User: The target is a pentatricopeptide repeat-containing protein from Zea mays.

Target sequence: MLENGCTPNLVTYNIMIALQVKARNYCKIVKLYKGMQVAGFHPDKITYIIVMEVLGHCGHQDEAEAVFIEMRCDWDPDELVYGLLVDLWGKAVDVYKALG

Starting antibody Fv, with each chain numbered sequentially: VH: EVQLLESGGGLVQPGGSLRLSCAASGFTFSEAEMAWVRQAPGKGLEWVSRIPTRGGGTHYADSVKGRFTISRDNSKNTLYLQMNSLRAEDTAVYYCAGNQAYLRYSDDGFELILGGHWGQGTLVTVSS VL: DIQMTQSPSSLSASVGDRVTITCRASQSIYSILAWYQQKPGKAPKLLIYKASNLQTGVPSRFSGSGSGTEFSLTISGLQPDDFATYYCQQTFSDRDTFGQGTKVEIK

Computed backbone of the complex, before any changes:
């Protein structure tokens, strides 16, 4: 996590959260997002997009929609964000079928 | 205690202008998305405009686009609506609404908490 | 614009009744829908957000369900305080359109 003599910044947190996509480590995503804000960093548009994408890859559609609602208070969603929601909804349906 | 207090309503002739203000207290205004919603007498709610906090632009209903301008002054905790070229159809109670979204985090996931608040409204009457 | 259509436009019910109000979106809004209660001469009050999440301080007899294009608000065991007009609102698009409202009247 933290290296000696180095404190994370927003870019560092965004990178660490993005790395969880392949790992599908939902608990780590939640912890990093919380940790970022406790450390005094406010999510930017990139943060919101990355968190939504990672949640979708983990099958957490409902949480991705909650992040979208939080994002909208700060930033306008663009075509990428709306496309991400469409994609995440399709993936959530597939996960539900698999758990079936 | 969260409060939103609208002012600036009144009687105006068609083609005239008014500026509405909404004074906010009891929450972090600079972190809230703000909106105007109106209600004509005996009618339903109609969204008018919204303004996000950081990197969003202003958004308007088609019925008011080009005539109304939403703005905010975070240093004064005040939301504004400049209304130009007023028409009889603009007669309504105008509500100020604020929305803060917070994510609460647990081992079970993200939980959304909304801090939505509404003012009591200010009446705008447009008649000759 | 995403059109929000409520049904019915009004209903009469007795204290203790179970009532259900529906809201249909003209396109998918996923679960990004809110329900409001408004009494005459008062500002609207948020009841439900994200389709099914109950706002703090709202009685548990209120519940919301649905996703995509079809949503419902249910009041289980109607109370005198619940006679009001109810609105759904989508906040998925950059425009926050409301349904036309449903008036719940005492029978």
């Amino acid at each position: 996590m933290l290296e000696n003599g180095c404190t994370p910044n927003l870019v560092t947190y965004n990178i660490m959260i993005a790395l969880q996509v392949k790992a599908r480590n939902y608990c780590k995503i939640v912890k990093l997002y919380k940790g970022m804000q406790v450390a005094g960093f406010h999510p930017d548009k990139i943060t919101y997009i990355i968190v939504m994408e990672v949640l979708g890859h983990c099958g957490h559609q409902d949480e991705a929609e909650a992040v979208f609602i939080e994002m909208r208070c700060d930033w306008d969603p663009d075509e990428l964000v709306y496309g991400l929601l469409v994609d995440l909804w399709g993936k959530a349906v597939d996960v539900y079928k698999a758990l079936g | 205690e969260v409060q939103l207090l609208e002012s600036g309503g009144g009687l105006v002739q068609p083609g005239g202008s008014l500026r509405l203000s909404c004074a906010a207290s009891g929450f972090t205004f600079s972190e809230a998305e703000m909106a105007w919603v109106r209600q004509a007498p005996g009618k339903g709610l109609e969204w008018v405009s919204r303004i996000p906090t950081r990197g969003g632009g202003t958004h308007y209903a088609d019925s008011v686009k080009g005539r109304f301008t939403i703005s905010r002054d975070n240093s004064k905790n005040t939301l504004y609506l400049q209304m130009n070229s007023l028409r009889a159809e603009d007669t309504a109670v105008y509500y100020c609404a604020g929305n803060q979204a917070y994510l609460r985090y647990s081992d079970d996931g993200f939980e959304l908490i909304l801090g939505g608040h509404w003012g009591q409204g200010t009446l705008v009457t447009v008649s000759s | 614009d995403i059109q929000m259509t409520q049904s019915p436009s009004s209903l009469s019910a007795s204290v203790g009744d179970r009532v259900t109000i529906t809201c249909r979106a003209s396109q998918s809004i996923y679960s990004i829908l809110a329900w409001y209660q408004q009494k005459p001469g008062k500002a609207p009050k948020l009841l439900i957000y994200k389709a099914s999440n109950l706002q703090t301080g709202v009685p548990s007899r209120f519940s919301g369900s649905g996703s995509g294009t079809e949503f419902s608000l249910t009041i289980s065991g109607l109370q005198p305080d619940d006679f009001a007009t109810y609105y759904c609102q989508q906040t998925f698009s950059d425009r926050d359109t409301f349904g036309q409202g449903t008036k719940v009247e005492i029978k």

Advisor: All structures and outcomes here come from computed predictions, not from measurement.

User: If light S31Y were made, would you predict a stronger or weaker binder?

Advisor: Much weaker, as modelled. Light Ser31, in CDR-L1, hydrogen-bonds to target Glu65. With tyrosine, no reliable complex emerges, perhaps because the ring is too bulky here. The starting design remains the incumbent.

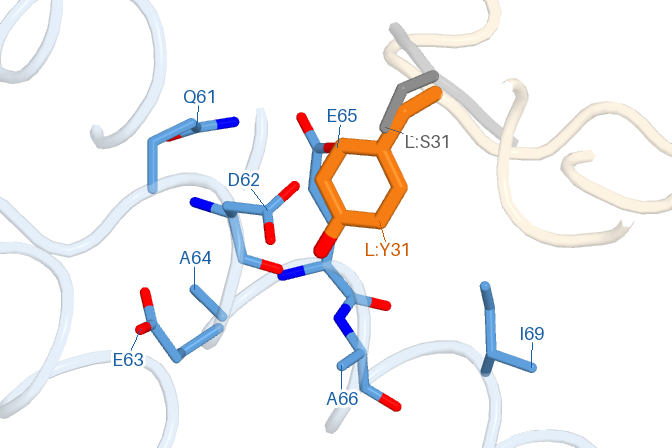
Light S31Y overlaid on the earlier pose near target Asp62 and Glu65, with the old side chain gray, the new orange and target residues blue. The close-ups each come from a single predicted structure, whose polar contacts are dashed; only those that persist from model to model count as bonds in the text.

User: Can heavy A101G + heavy L112R + light I32S + light F92M be regarded as beneficial?

Advisor: No, the set is predicted to be highly detrimental. In the incumbent, heavy Ala101 meets target Glu70, heavy Leu112 and light Ile32 share target Ile69, and light Phe92 lies against target Phe68, Tyr82 and Leu85. The candidate has no dependable pose. Disrupting so much nonpolar contact is a plausible cause, but no single substitution can be blamed.

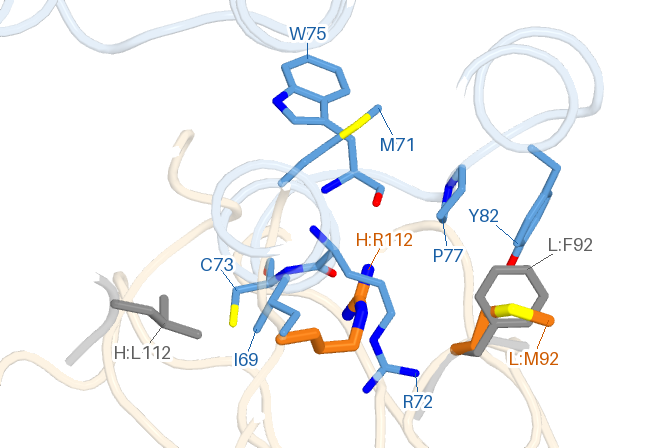
Light F92M and heavy L112R overlaid on the earlier pose near target Ile69, Arg72 and Tyr82.

User: Would you expect light S93G to help engage the target?

Advisor: Yes, it should help, and this candidate becomes the incumbent. Serine and glycine at this CDR-L3 position both hydrogen-bond to target Arg72 through their backbone. Heavy Pro52 gains contact with target Trp75, although heavy Gly57 loses its bond to target Asp76 and light Asp94 approaches that same acid. These mixed changes don't clearly explain the gain; glycine may let the loop settle more comfortably.

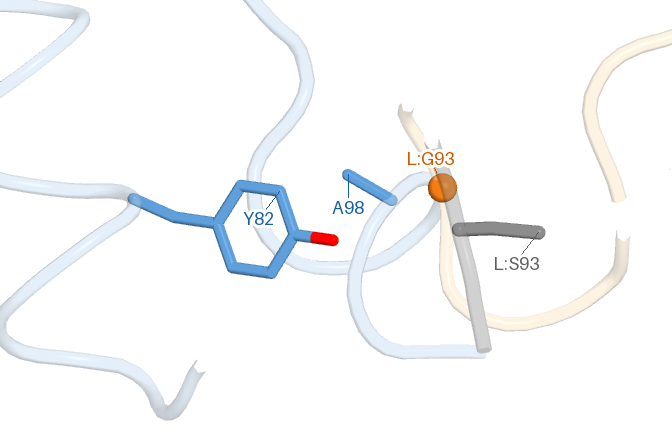
Light S93G with target Tyr82 and Ala98.

User: Sort light Y30F into one of three bins: stronger, weaker or no change.

Advisor: No appreciable change is predicted, so the incumbent stays. Light Tyr30 rests against target Trp89. Phenylalanine keeps that contact and also reaches target Glu65, Leu85 and Val86, while heavy Tyr105 loses touch with target Val30. The hydroxyl seems dispensable on this largely nonpolar patch.

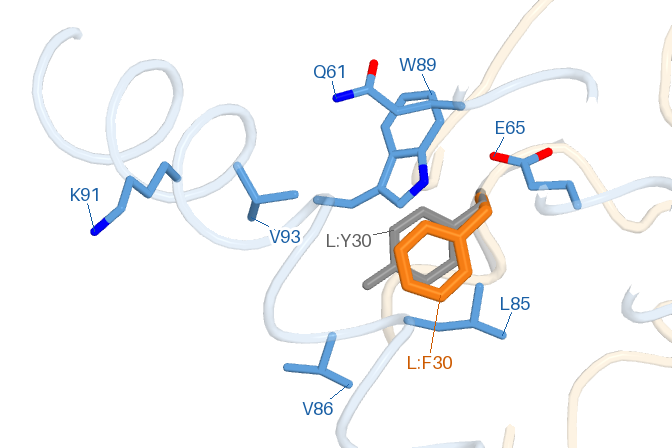
Light Y30F with target Glu65, Leu85, Val86 and Trp89.

User: In which direction does heavy G109S + heavy F110P + light Y30I + light G93P push binding?

Advisor: Downward, in the prediction. Heavy Phe110, in CDR-H3, fits among target Val30, Leu55, Glu63 and Val67; proline retains only Glu63. Heavy Ser109 makes no lasting contact where glycine made a faint one, and light Pro93 loses the backbone bond to target Arg72. Light Ile30 still covers the patch around target Trp89. The prolines are likely suspects, since they lack a backbone NH and stiffen loops, but neither is tested alone.

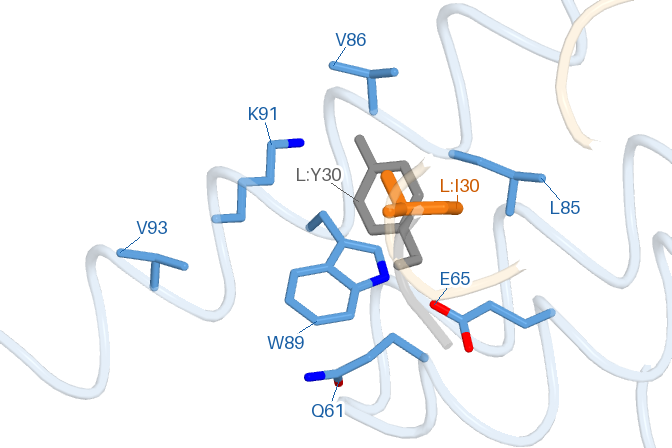
Light Y30I with target Leu85, Val86 and Trp89.

User: Would light K50N tighten or loosen the grip on the target?

Advisor: Loosen it sharply, by prediction. Light Lys50, in CDR-L2, forms a salt bridge with target Asp62 and lies along Glu65, Ala66 and Ile69. Asparagine leaves the binding mode uncertain, probably because it lacks the charge and reach that suit this acidic helix.

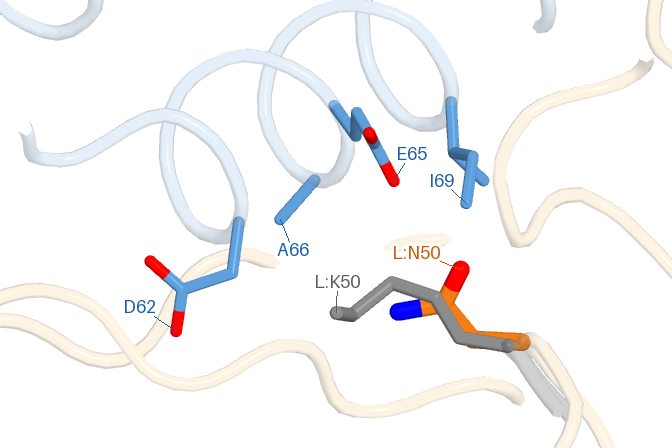
Light K50N with target Asp62, Glu65, Ala66 and Ile69.

User: With heavy R54M, would you call the result stronger or weaker?

Advisor: Far weaker, as computed. Heavy Arg54, in CDR-H2, pairs with target Asp74 and leans on Trp75. Methionine is also long but cannot form a salt bridge, which may be why no convincing complex appears.

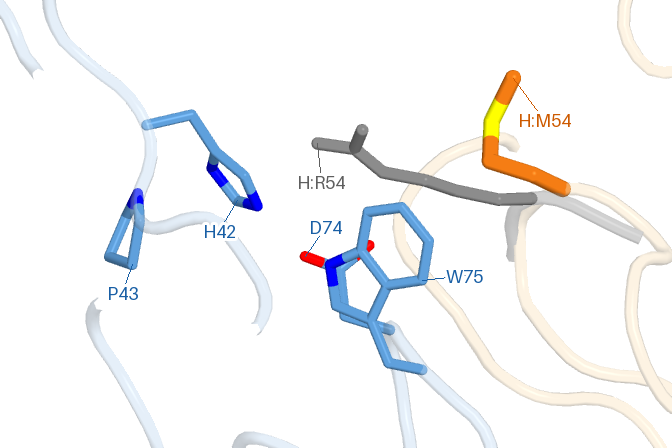
Heavy R54M overlaid on the earlier pose near target Asp74 and Trp75.

User: Is heavy P52G beneficial for engagement?

Advisor: No, it is predicted to be inconsequential, and is not kept. Heavy Pro52 touches target Trp75, whereas glycine only grazes Cys73. Heavy Thr53 gains contact with Cys73 and heavy Arg54 bonds to the backbone of target Asp74, possibly making up the difference.

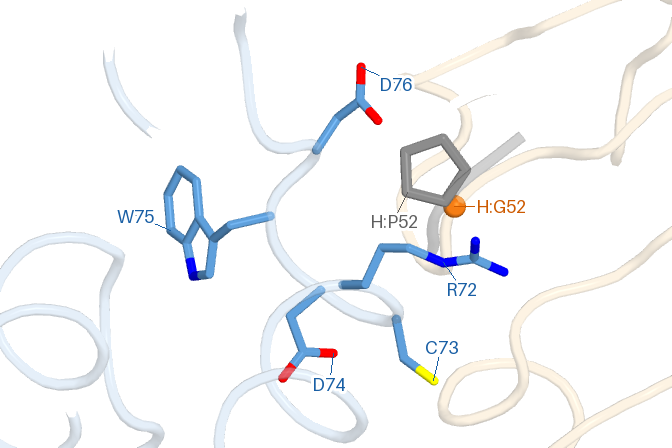
Heavy P52G with target Cys73, Asp74 and Trp75.

User: Would you expect light Y30D to help?

Advisor: No, it should severely hinder engagement. The ring that rests on target Trp89 is gone, and no trustworthy pose remains. Since phenylalanine is tolerated, the likely trouble is putting a short acid on a nonpolar patch, near target Glu65.

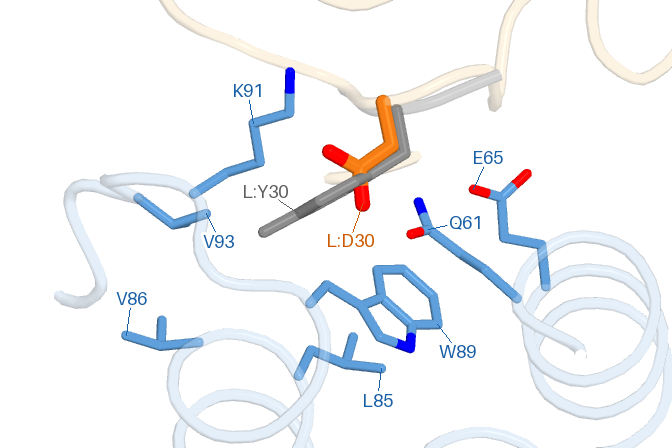
Light Y30D overlaid on the earlier pose near target Glu65 and Trp89.

User: Which bin does light S31N belong in: stronger, weaker or no change?

Advisor: Weaker, by a wide predicted margin. Light Ser31 only brushes target Glu65 in the incumbent, yet asparagine leaves the complex unresolved. That slight contact doesn't explain the loss. Taken with the tyrosine result, it suggests little room beyond serine's size.

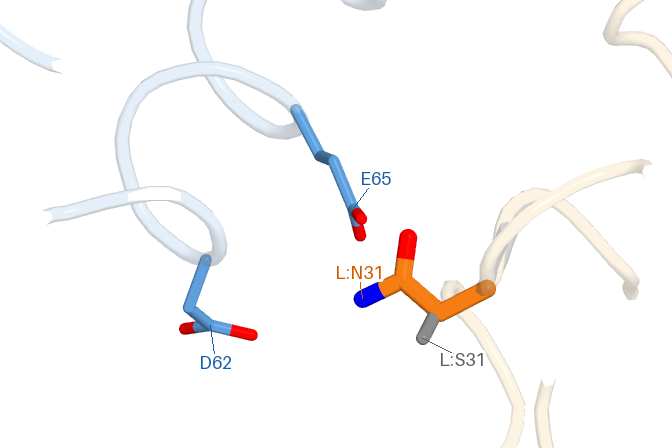
Light S31N overlaid on the earlier pose near target Asp62 and Glu65.

User: Which way does heavy G109Y move binding?

Advisor: Steeply downward, in the model. Heavy Gly109 skims target Tyr26 and Glu63, and with tyrosine the antibody cannot be placed reliably. The ring may crowd the interface, or CDR-H3 may need glycine's flexibility.

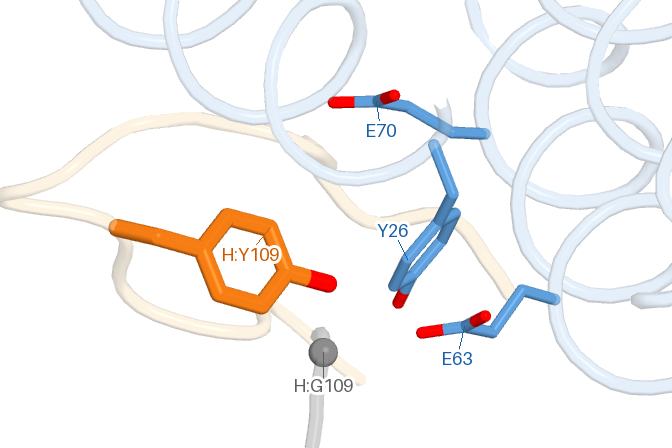
Heavy G109Y overlaid on the earlier pose near target Tyr26, Glu63 and Glu70.

User: Does heavy G57N tighten or loosen the grip?

Advisor: It is predicted to loosen it greatly. Heavy Gly57 has only marginal contact with target Asp76, but asparagine yields no credible pose. The contacts offer little explanation; this CDR-H2 turn may need a shape that glycine adopts more easily.

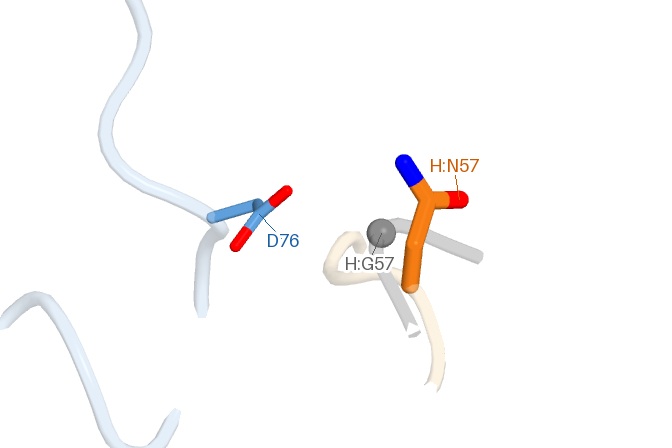
Heavy G57N with target Asp76.

User: Would heavy T53D make a stronger or weaker binder?

Advisor: A much weaker one is predicted. Heavy Thr53 bonds backbone to backbone with target Cys73 and also hydrogen-bonds to Asp74. Aspartate would set a negative charge beside that acid, and repulsion could explain why no firm pose is found.

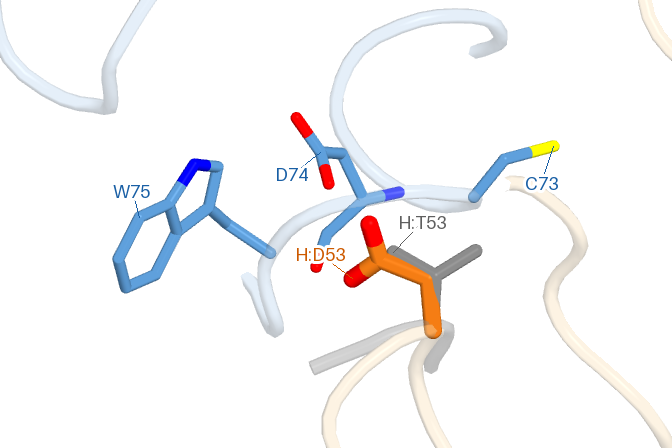
Heavy T53D overlaid on the earlier pose near target Cys73 and Asp74.

User: Can heavy R54Y + heavy H59G + light I32V + light F92Y be considered beneficial?

Advisor: No, together they are modelled as very detrimental, with no reliable complex. They remove the groups through which heavy Arg54 pairs with target Asp74 and heavy His59 bonds to target Asp76. They also shorten light Ile32 beside target Phe68 and Ile69, and add a hydroxyl to light Phe92 near target Leu85. Losing the arginine's charge fits the methionine result, but the effects cannot be separated.

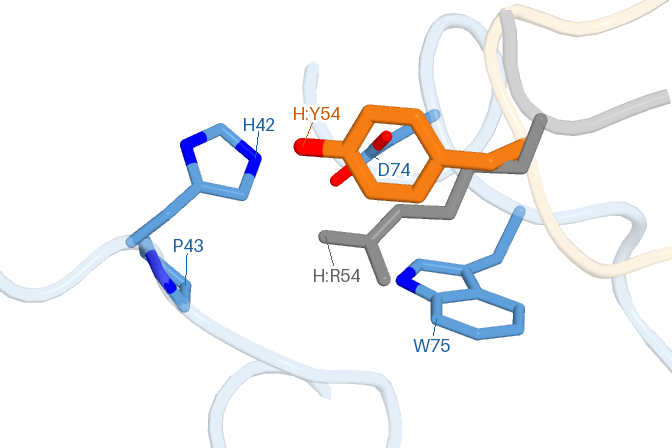
Heavy R54Y overlaid on the earlier pose near target Asp74 and Trp75.

User: Should heavy R50A help this binder engage?

Advisor: No, it is expected to hinder engagement badly. Heavy Arg50 lies against target Arg72, a like charge, but also forms a salt bridge with target Asp76. Alanine gives no dependable pose, suggesting that the bridge and close fit outweigh any repulsion.

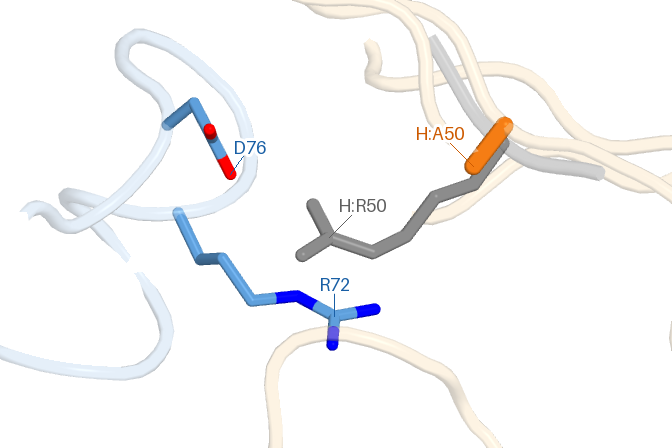
Heavy R50A overlaid on the earlier pose near target Arg72 and Asp76.

User: How would you sort heavy Y105F: stronger, weaker or no change?

Advisor: Stronger, as predicted, and it joins light S93G in the new incumbent. Heavy Tyr105, in CDR-H3, contacts target Val30 and Lys34 and hydrogen-bonds to Gln37. Phenylalanine gives up that bond and sits against target Tyr33 and Lys34, so ring contact seems to matter more than the hydroxyl. Elsewhere, heavy Gly57 regains its bond to target Asp76, while heavy Pro52 leaves target Trp75.

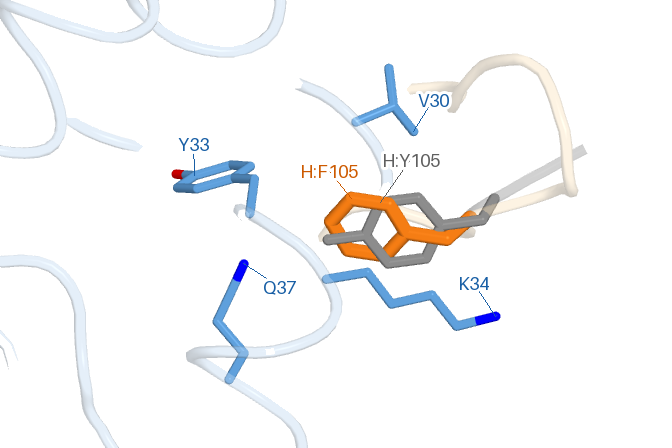
Heavy Y105F with target Val30, Tyr33, Lys34 and Gln37.

User: In which direction does heavy D108G push binding?

Advisor: Far downward, by computation. Heavy Asp108 makes a backbone hydrogen bond to target Tyr26; glycine holds no consistent contact. The pose shifts, breaking bonds from heavy Gly55 and Gly57 to target Asp76, and from light Gly93 to target Arg72. Because its own bond uses the backbone, the aspartate may serve mainly to shape CDR-H3.

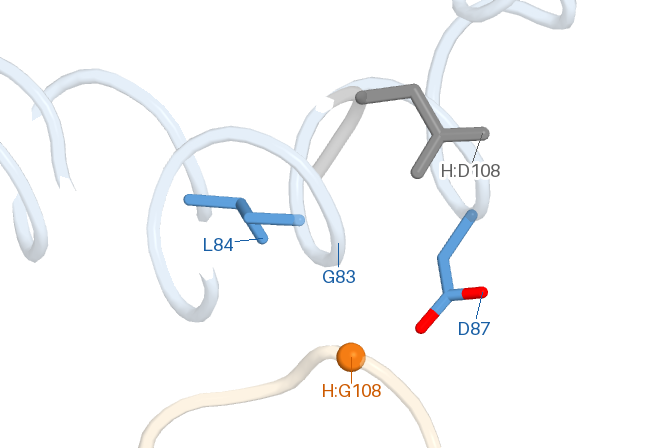
Heavy D108G, with the old binder overlaid on the new pose, near target Gly83, Leu84 and Asp87.

User: Would heavy T53A + light Y30F + light T91L + light D94Q tighten or loosen the grip?

Advisor: Tighten it, in the prediction, so this candidate becomes the incumbent. Light Gln94 removes a negative charge near target Asp76, bonds to the backbone of Pro77 and touches Tyr82. Light Leu91 keeps threonine's backbone bond to target Arg72 and adds close contact with it. Heavy Ala53 loses threonine's side-chain bonds but retains the backbone bond to target Cys73, and light Phe30 keeps tyrosine's contacts. Heavy Glu31 also gains a bond to target His42. Less repulsion and a snugger CDR-L3 may explain the gain, but no substitution can take individual credit; Y30F alone made little difference earlier.

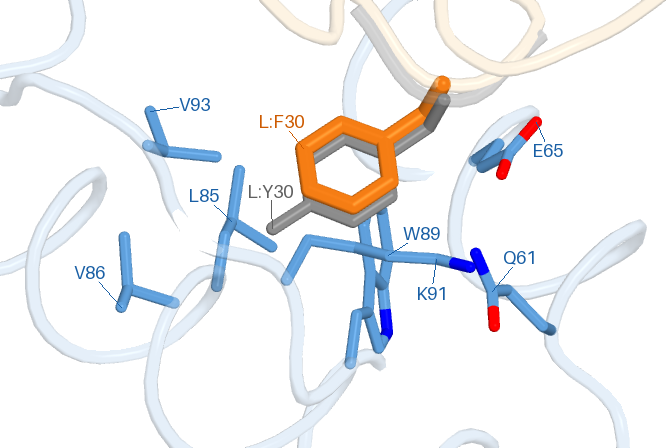
Light Y30F with target Glu65, Trp89, Lys91 and Val93.

User: Which design is best overall, and what does this target want?

Advisor: That last candidate is best, predicted to bind far better than the start. It carries heavy T53A + Y105F and light Y30F + T91L + S93G + D94Q.

Final sequences: VH: EVQLLESGGGLVQPGGSLRLSCAASGFTFSEAEMAWVRQAPGKGLEWVSRIPARGGGTHYADSVKGRFTISRDNSKNTLYLQMNSLRAEDTAVYYCAGNQAYLRFSDDGFELILGGHWGQGTLVTVSS VL: DIQMTQSPSSLSASVGDRVTITCRASQSIFSILAWYQQKPGKAPKLLIYKASNLQTGVPSRFSGSGSGTEFSLTISGLQPDDFATYYCQQLFGQRDTFGQGTKVEIK

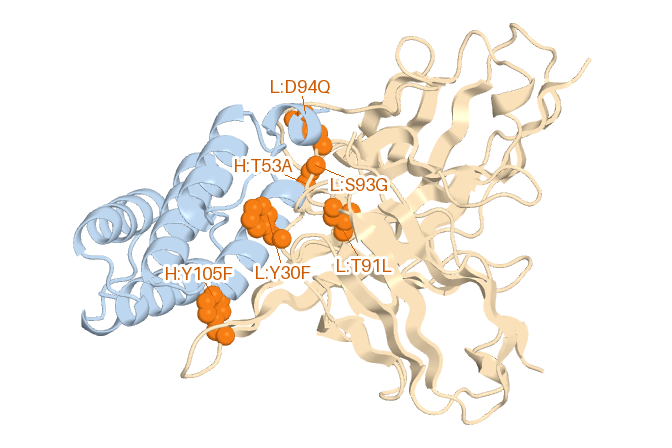
The whole final complex, with the target pale blue, the binder pale orange and side chains that differ from the start as orange spheres.

The predictions favor positive charges facing the target's acids: light Lys50 at Asp62, heavy Arg54 at Asp74 and heavy Arg50 at Asp76. Target Arg72 is held by heavy Glu33, light Asp96 and the CDR-L3 backbone, though those two acids are never varied.

On the helices, the models favor nonpolar side chains: heavy Phe105 against target Tyr33 and Lys34, and an aromatic ring at light 30 against target Trp89. Heavy Phe110 and Leu112 and light Ile32 and Phe92 supply further nonpolar contact, but are changed only in combinations.

The predictions also favor small residues: serine at light 31, and glycine at light 93, heavy 57 and heavy 109. Heavy Asp108 is best retained, apparently for loop shape. What they disfavor is removing the charged anchors, placing acids at light 30 or heavy 53, and enlarging small residues merely because they make little contact.